Client: The target is a tetratricopeptide repeat protein from an unclassified Mesorhizobium.

Target sequence: MFKLLASIGKLISWLRASPPIDEADEPFRFTPELVSQAEQGDAVAQTMLATAYHEGLGVKRDPESAYRWFRAAADQGHAGAAAIVAVSYDLGIVVERDPVMASYWAARSKAAGNQLGDALFVSCVEKLNDDERARLKELLTQSA

Starting minibinder: NSRRRRRRRLLLIEIYLLIIYLKSRIRESGDDLTEDQKEKLKELIEDLEEALKNSSGGDEEEIAEVYTEAVEKLKEIFR

A model of the two together, with the target as the first chain:
Amino acid sequence: MFKLLASIGKLISWLRASPPIDEADEPFRFTPELVSQAEQGDAVAQTMLATAYHEGLGVKRDPESAYRWFRAAADQGHAGAAAIVAVSYDLGIVVERDPVMASYWAARSKAAGNQLGDALFVSCVEKLNDDERARLKELLTQSA
Amino acid sequence: NSRRRRRRRLLLIEIYLLIIYLKSRIRESGDDLTEDQKEKLKELIEDLEEALKNSSGGDEEEIAEVYTEAVEKLKEIFR
């Protein structure tokens, strides 16, 4: 409860007490094994592969490949990937900006329990006019 | 134990995704963000990147607290 959330002091303490992690131990390194797992439909592997392309972790940065893998994971219900798909529509990254689709994917992320998705949903829905909100309701009903 | 390692890895993935969001927001916002908001987002990114560098010292509960606090700070920046 409390004090589990009072984290600035804890974050600082954690940072100062711990040795830096070796970059070779990064969880998102681009490897043939990661690619194989993602191609086989593992949504966590798809999210990790998307992150590697987005950040250039062992592979050249490629935002289009990153989006494609995030979307594959999001279609399977990966909550964190759905939040990133929402961001892509909110900001027009790889896809054209679409506040209704941003809200839809934020709602999917929120429903799957993602805290960023919840925050995104609130901010995205606030930007919608009444017609856009009605369209969002239709999309959420059809996807149910 | 492998269940704890897996949970910890999943939480680290979420911190990376939050960093992706924050960087995207700064890069793509144009004039939508104030300079104060941009500075606070950059500071949050630095804190999260440092947490990832030093994550070997954190257990899953500590990592989850970092994530939750970061999302709460994000919500405050846009309030």

Consultant: All the structures and binding effects we discuss are computed predictions, not measurements.

Client: The first mutant has Y21->T and G57->L. Binder Y21 rests against target V87, L116 and L120, while G57 only grazes target W14 and S18. What happens?

Consultant: Computed binding goes down, so the starting sequence remains the working design. T21 keeps target V87 and L116 but loses L120, and L57 makes little contact. Threonine is probably too short to cover this hydrophobic patch, although either mutation could contribute.

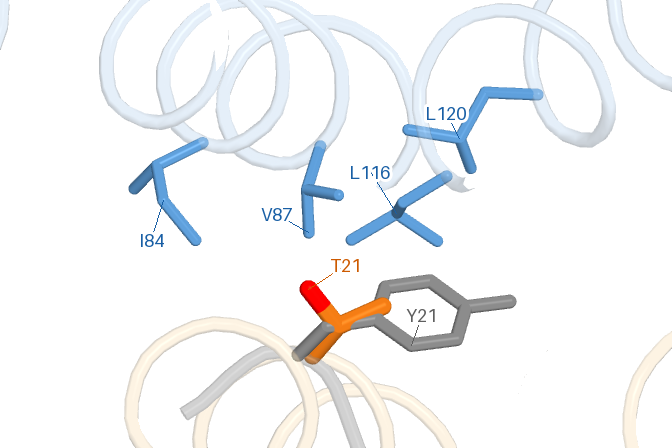
Binder Y21->T beside target V87, L116 and L120, with the old side chain gray, the new one orange and target residues blue. Throughout, dashed lines are the polar contacts of just the one model drawn; only those that persist from model to model count as bonds in the text.

Client: What about E14->M with I20->M? Binder E14 hydrogen-bonds to target N114, and I20 sits against target T51, H54, E55 and I84.

Consultant: Predicted affinity falls sharply, and the pair is dropped. The binder cannot be placed reliably on the target, so there are no new contacts to interpret. Losing the hydrogen bond, isoleucine's branched shape, or both may be responsible.

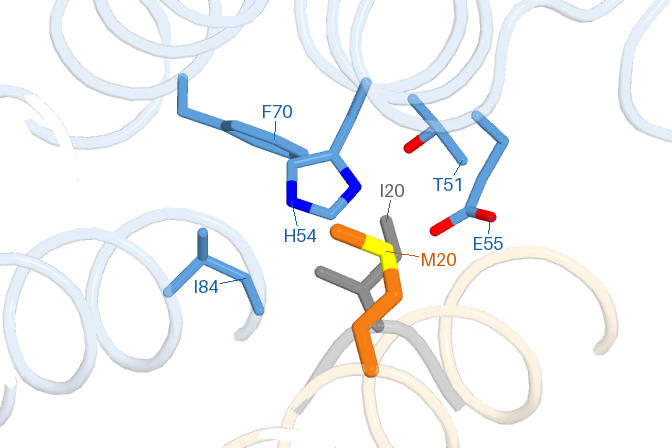
Binder I20->M with target T51, H54, E55 and I84.

Client: Next come R9->A and E50->A. Binder R9 brushes target P27 and M48, and E50 leans on target L15.

Consultant: This is computed to be unfavorable, and neither is kept. A9 touches target P27, but A50 has no steady partner, and binder I20 loses target T51. The long charged side chains may supply packing or electrostatic help that alanine cannot.

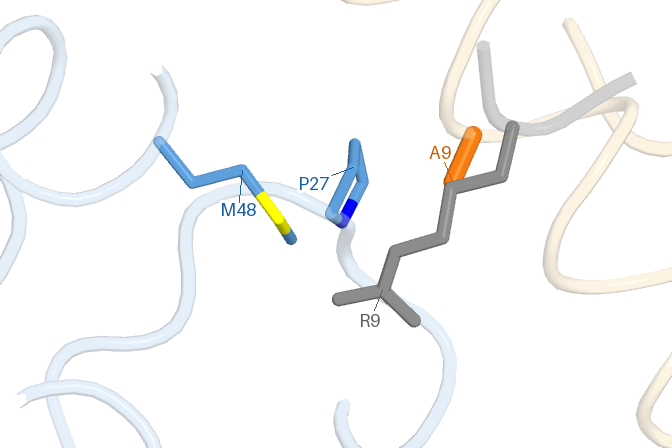
Binder R9->A near target P27 and M48.

Client: How do L17->N and S55->A fare? Binder L17 nestles among target T47, F70, G80 and I84, and S55 touches target W14.

Consultant: They are predicted to be severely damaging and are discarded. N17 hydrogen-bonds to target T51 but retains only I84 of its old partners, while A55 loses target W14. A hydrogen bond is probably poor compensation for leucine's fit in a largely nonpolar pocket.

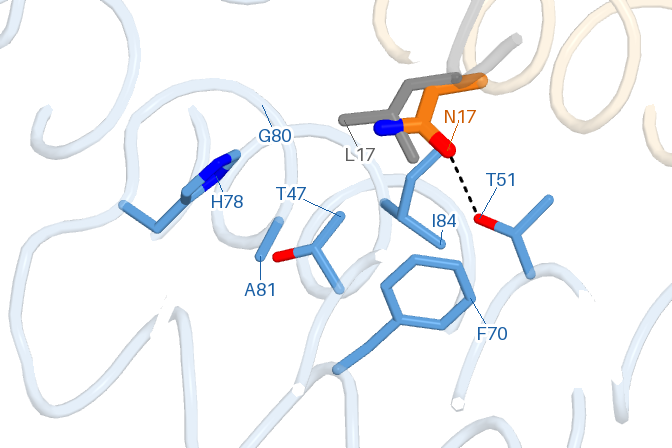
Binder L17->N among target T47, T51, F70, G80 and I84.

Client: And L10->E with L74->M? Binder L10 lies against target V44, and L74 just reaches target L116.

Consultant: Computed binding goes up, and this mutant becomes the working design. M74 now settles against target L116, whereas E10 only skims target V44. Methionine's longer reach may improve the packing, and glutamate may suit a partly exposed position, but their effects cannot be separated.

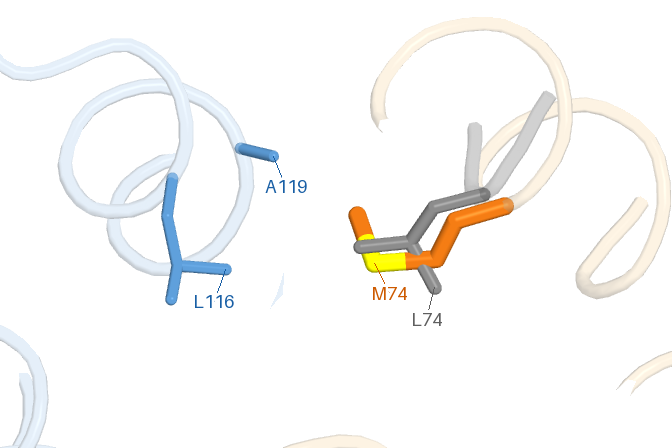
Binder L74->M beside target L116 and A119.

Client: On that background, consider L17->Q and S24->I. Binder L17 occupies the pocket of target T47, F70, G80 and I84, while S24 lightly touches target H54, V87, L91 and I93.

Consultant: Predicted affinity falls steeply, so the working design stands. I24 gains packing with target H54 and V87, but Q17 loses target F70 and I84, and binder E14 loses its bond to target N114. As with asparagine, a polar amide in that pocket is the likely problem.

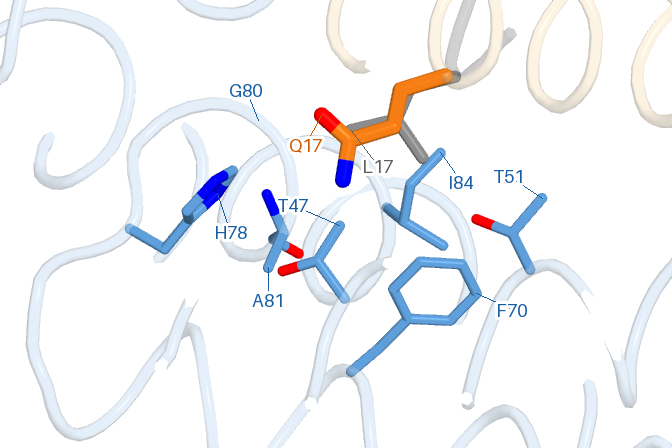
Binder L17->Q among target T47, F70, G80 and I84.

Client: What of I13->Y and E65->Q? Binder I13 contacts target F28 and M48, and E65 has no stable partner in this working design.

Consultant: The pair is computed to be strongly unfavorable and is left behind. Y13 hydrogen-bonds to target T51 and the backbone of T47 and M48, but loses F28. Q65 meets target L11. The bulky, more polar tyrosine may fit poorly where isoleucine sat, despite its new bonds.

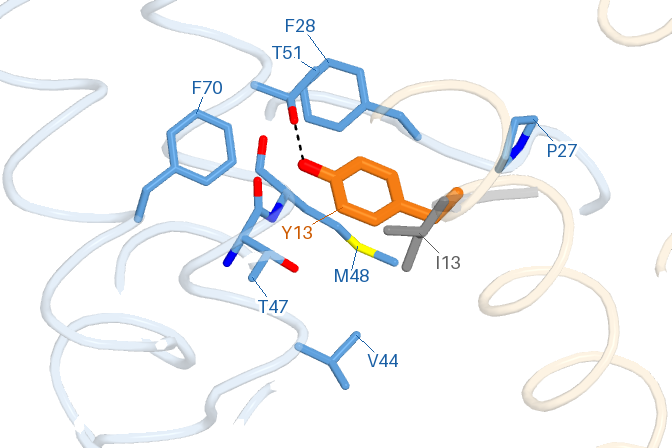
Binder I13->Y with target F28, T47, M48 and T51.

Client: Another mutant combines Y16->S and E28->I. Binder Y16 hydrogen-bonds to target E26 and lies against F28 and T51. Binder E28 rests on target L91 and I93.

Consultant: Predicted affinity rises, and both mutations join the working design. S16 keeps only target F28, while I28 has the same partners as the glutamate. Isoleucine plausibly suits those hydrophobic neighbors better than a charge does. Whether serine helps or is simply carried along is unresolved.

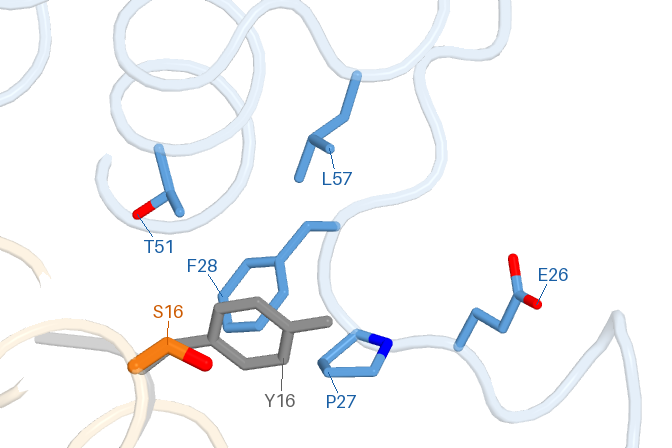
Binder Y16->S near target E26, F28 and T51.

Client: From there, what do L12->M and E69->K do? Binder L12 grazes target P27 and F28, and E69 hydrogen-bonds to target S7.

Consultant: Computed binding hardly moves, so neither is adopted. M12 contacts target P27, and K69 trades the hydrogen bond for target L4, I8 and L11. Binder E50 gains a salt bridge to target R16, but binder I63 and V66 leave target W14. Gains and losses may cancel.

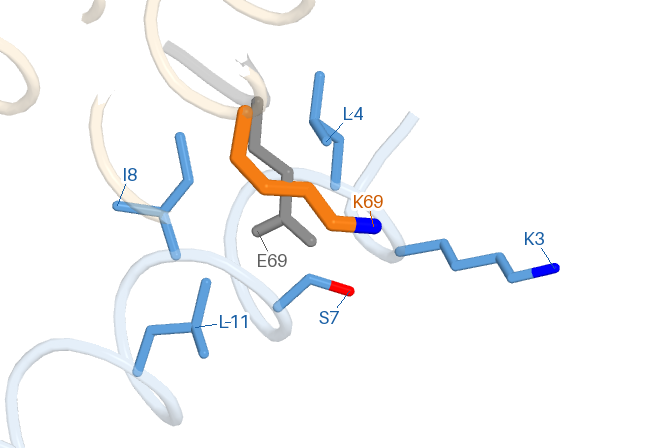
Binder E69->K beside target L4, S7, I8 and L11.

Client: How about L52->I with K73->R? Binder L52 has only glancing contact with target I21, as K73 does with target L4.

Consultant: They are predicted to be tolerated, with no gain to carry forward. I52 remains marginal, and R73 reaches target I8. Conservative mutations at the rim probably change too little to matter.

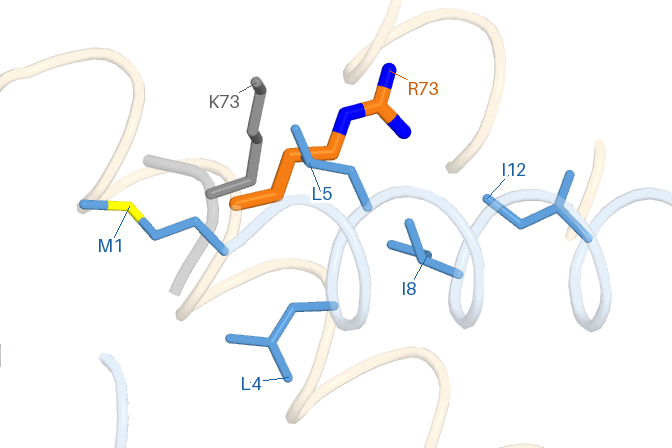
Binder K73->R near target L4 and I8.

Client: Take E43->A and G58->M. Binder E43 has no lasting target contact, and G58, in a loop, brushes target W14.

Consultant: Predicted affinity stays about level, and the working design is unchanged. A43 remains unengaged, and M58 finds target L11. That may be offset by binder I63 and V66 losing target W14, and binder E65 losing its salt bridge to target K10.

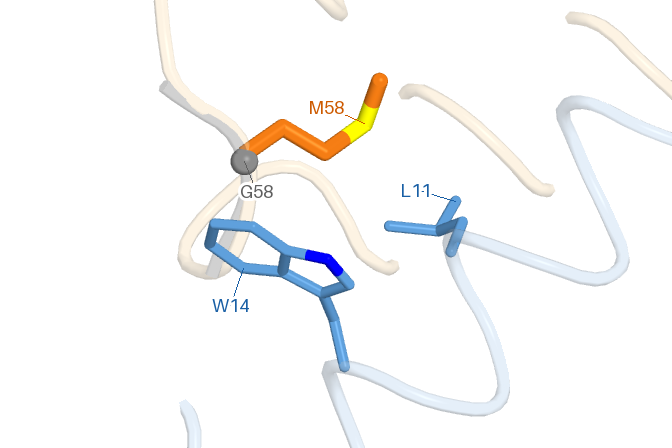
Binder G58->M with target L11 and W14.

Client: What if E50->K accompanies G58->A? Binder E50 currently lies against target L11, and G58 skims target W14.

Consultant: Computed binding is much the same, so both are set aside. K50 touches target L15, and A58 rests on target W14. Tolerance of the reversal suggests that the charge at binder position 50 is not critical.

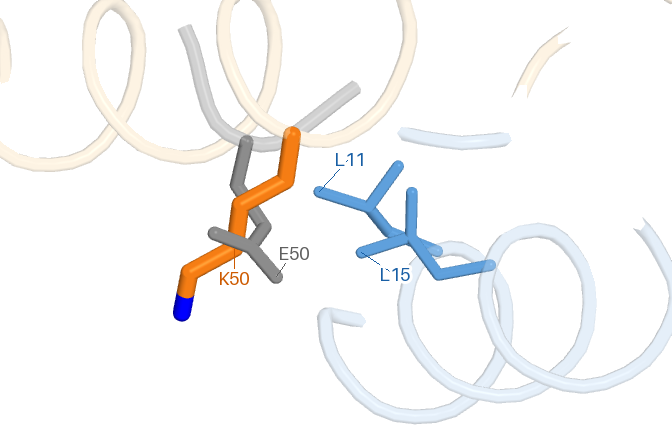
Binder E50->K beside target L11 and L15.

Client: Now I13->V and I20->Q. Binder I13 sits against target F28 and M48, and I20 against target H54, E55 and I84.

Consultant: This mutant is predicted to be damaging and is not kept. V13 retains its partners. Q20 hydrogen-bonds to target T51 and keeps H54, but loses E55 and I84, and the salt bridge from binder K23 to target E55 disappears. Lost hydrophobic packing at position 20 seems the likelier cause, though the smaller valine may contribute.

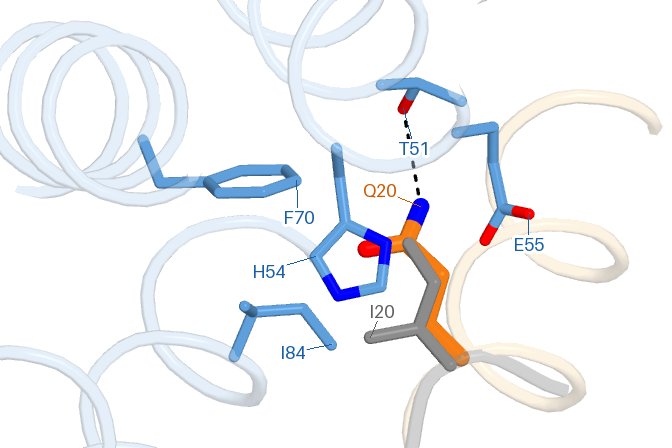
Binder I20->Q among target T51, H54, E55 and I84.

Client: And D47->E together with G58->M? Binder D47 touches target L4, while G58 is at the fringe of target W14.

Consultant: The result is computed to be neutral, leaving the working design in place. Neither new side chain holds a steady contact, and the binder's third helix loses contacts with target W14 and K10. Those interactions may contribute little, since nothing obvious replaces them.

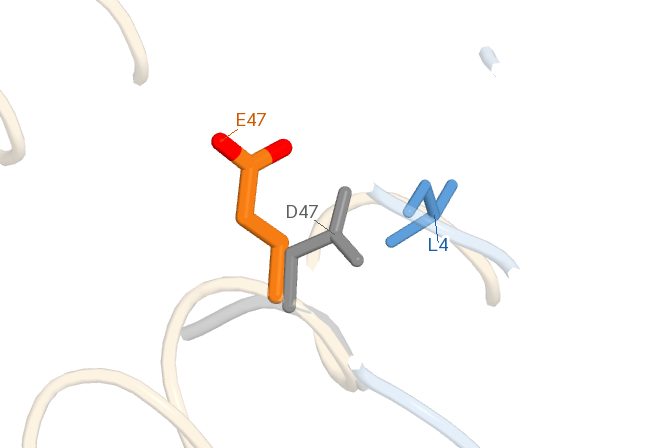
Binder D47->E near target L4, with the old binder overlaid on the new pose.

Client: What happens with I13->L and N54->Q? Binder I13 meets target F28 and M48, and N54 meets target L15.

Consultant: Predicted affinity holds roughly steady, and neither is taken up. L13 keeps target F28 and M48 and adds T47, while Q54 shifts to target R16. Salt bridges elsewhere rearrange. Leucine probably preserves the size and aliphatic character that suit position 13.

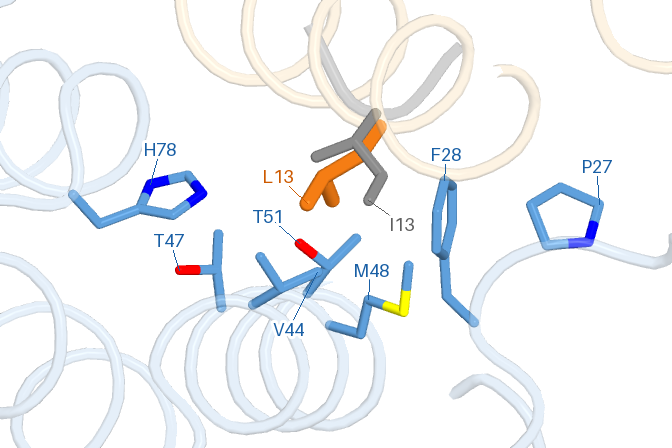
Binder I13->L with target F28, T47 and M48.

Client: Consider L17->A with K53->R. Binder L17 is surrounded by target T47, F70, G80 and I84, and K53 scarcely reaches target I21.

Consultant: Computed binding goes down, so the mutant is dropped. A17 touches only target I84, R53 stays peripheral, and binder E14 loses its bond to target N114. Alanine probably leaves the pocket underfilled. The loss is milder than with the amides, perhaps because no polar group is buried, although the accompanying mutations differ.

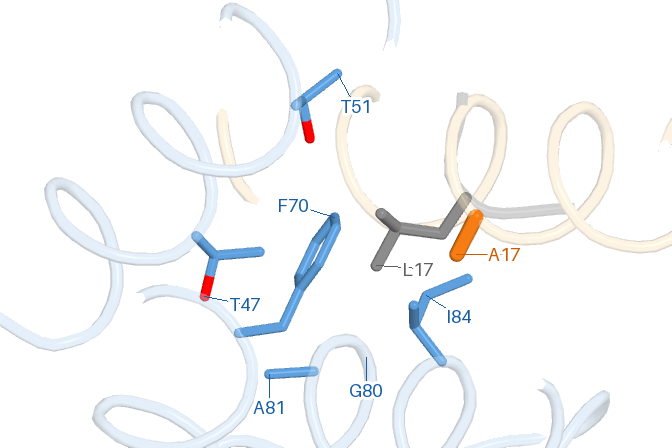
Binder L17->A among target T47, F70, G80 and I84.

Client: How do S56->A and E65->K compare? Binder S56 hydrogen-bonds to the backbone of target P19, and E65 forms a salt bridge with target K10.

Consultant: The pair is predicted to be tolerated, without displacing the working design. A56 lies against target I21, and K65 against target L11. The original polar contacts may be exposed enough to water that modest packing can replace them.

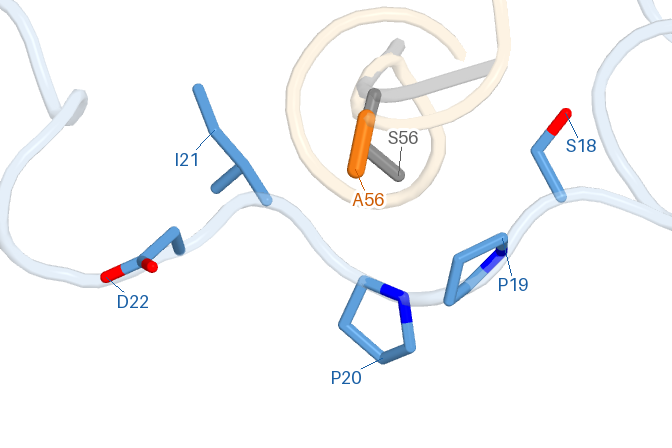
Binder S56->A beside target P19 and I21.

Client: What about S24->E and D47->E? Binder S24 sits loosely by target H54, L91 and I93, and D47 contacts target L4.

Consultant: There is no real change in computed binding, so neither is retained. E24 hydrogen-bonds to target H54 and touches I93, while E47 has no regular partner. The new bond may only repay the cost of taking glutamate partly out of water.

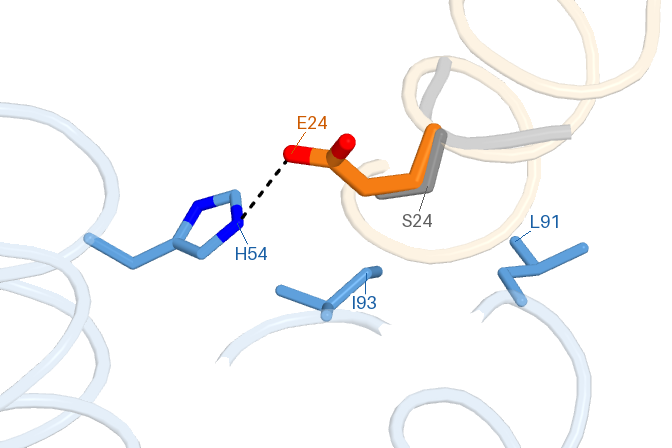
Binder S24->E near target H54, L91 and I93.

Client: Which design comes out best?

Consultant: The working design carrying L10->E, Y16->S, E28->I and L74->M. Its predicted affinity is above that of the start, and its interface is modelled with confidence.

Final sequence: NSRRRRRRRELLIEISLLIIYLKSRIRISGDDLTEDQKEKLKELIEDLEEALKNSSGGDEEEIAEVYTEAVEKMKEIFR

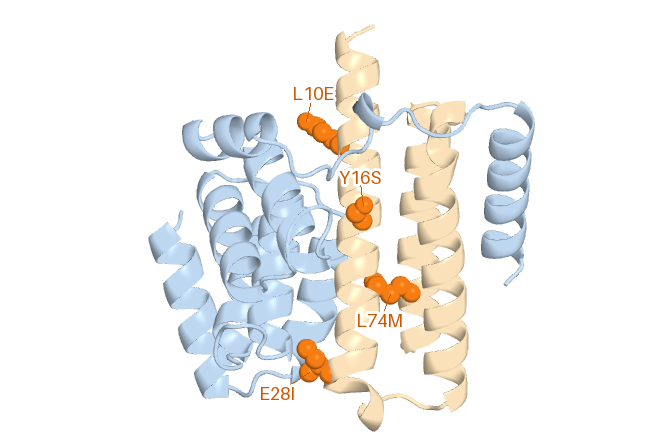
The final complex, with the target pale blue, the binder pale orange and side chains that differ from the start as orange spheres.

Client: So what does this target want from a binder?

Consultant: The predictions favor a hydrophobic face on the binder's first helix, though paired mutations make each assignment an inference. That means leucine at 17 for the pocket around target F70 and I84, isoleucine or leucine at 13 against target F28 and M48, isoleucine at 20, and a large ring such as tyrosine at 21 over target V87, L116 and L120. Isoleucine at 28 beside target L91 and I93, and methionine at 74 on the third helix beside target L116, appear to extend that surface. Binder E14, bonded to target N114, seems worth keeping, while position 16 can be small.

The predictions disfavor polar or undersized residues in the core, tyrosine at 13, and the methionine pair at 14 and 20. New hydrogen bonds do not appear to repay lost core packing. Binder contacts with the target's N-terminal helix mostly tolerate change, but rearranging them brings no computed gain.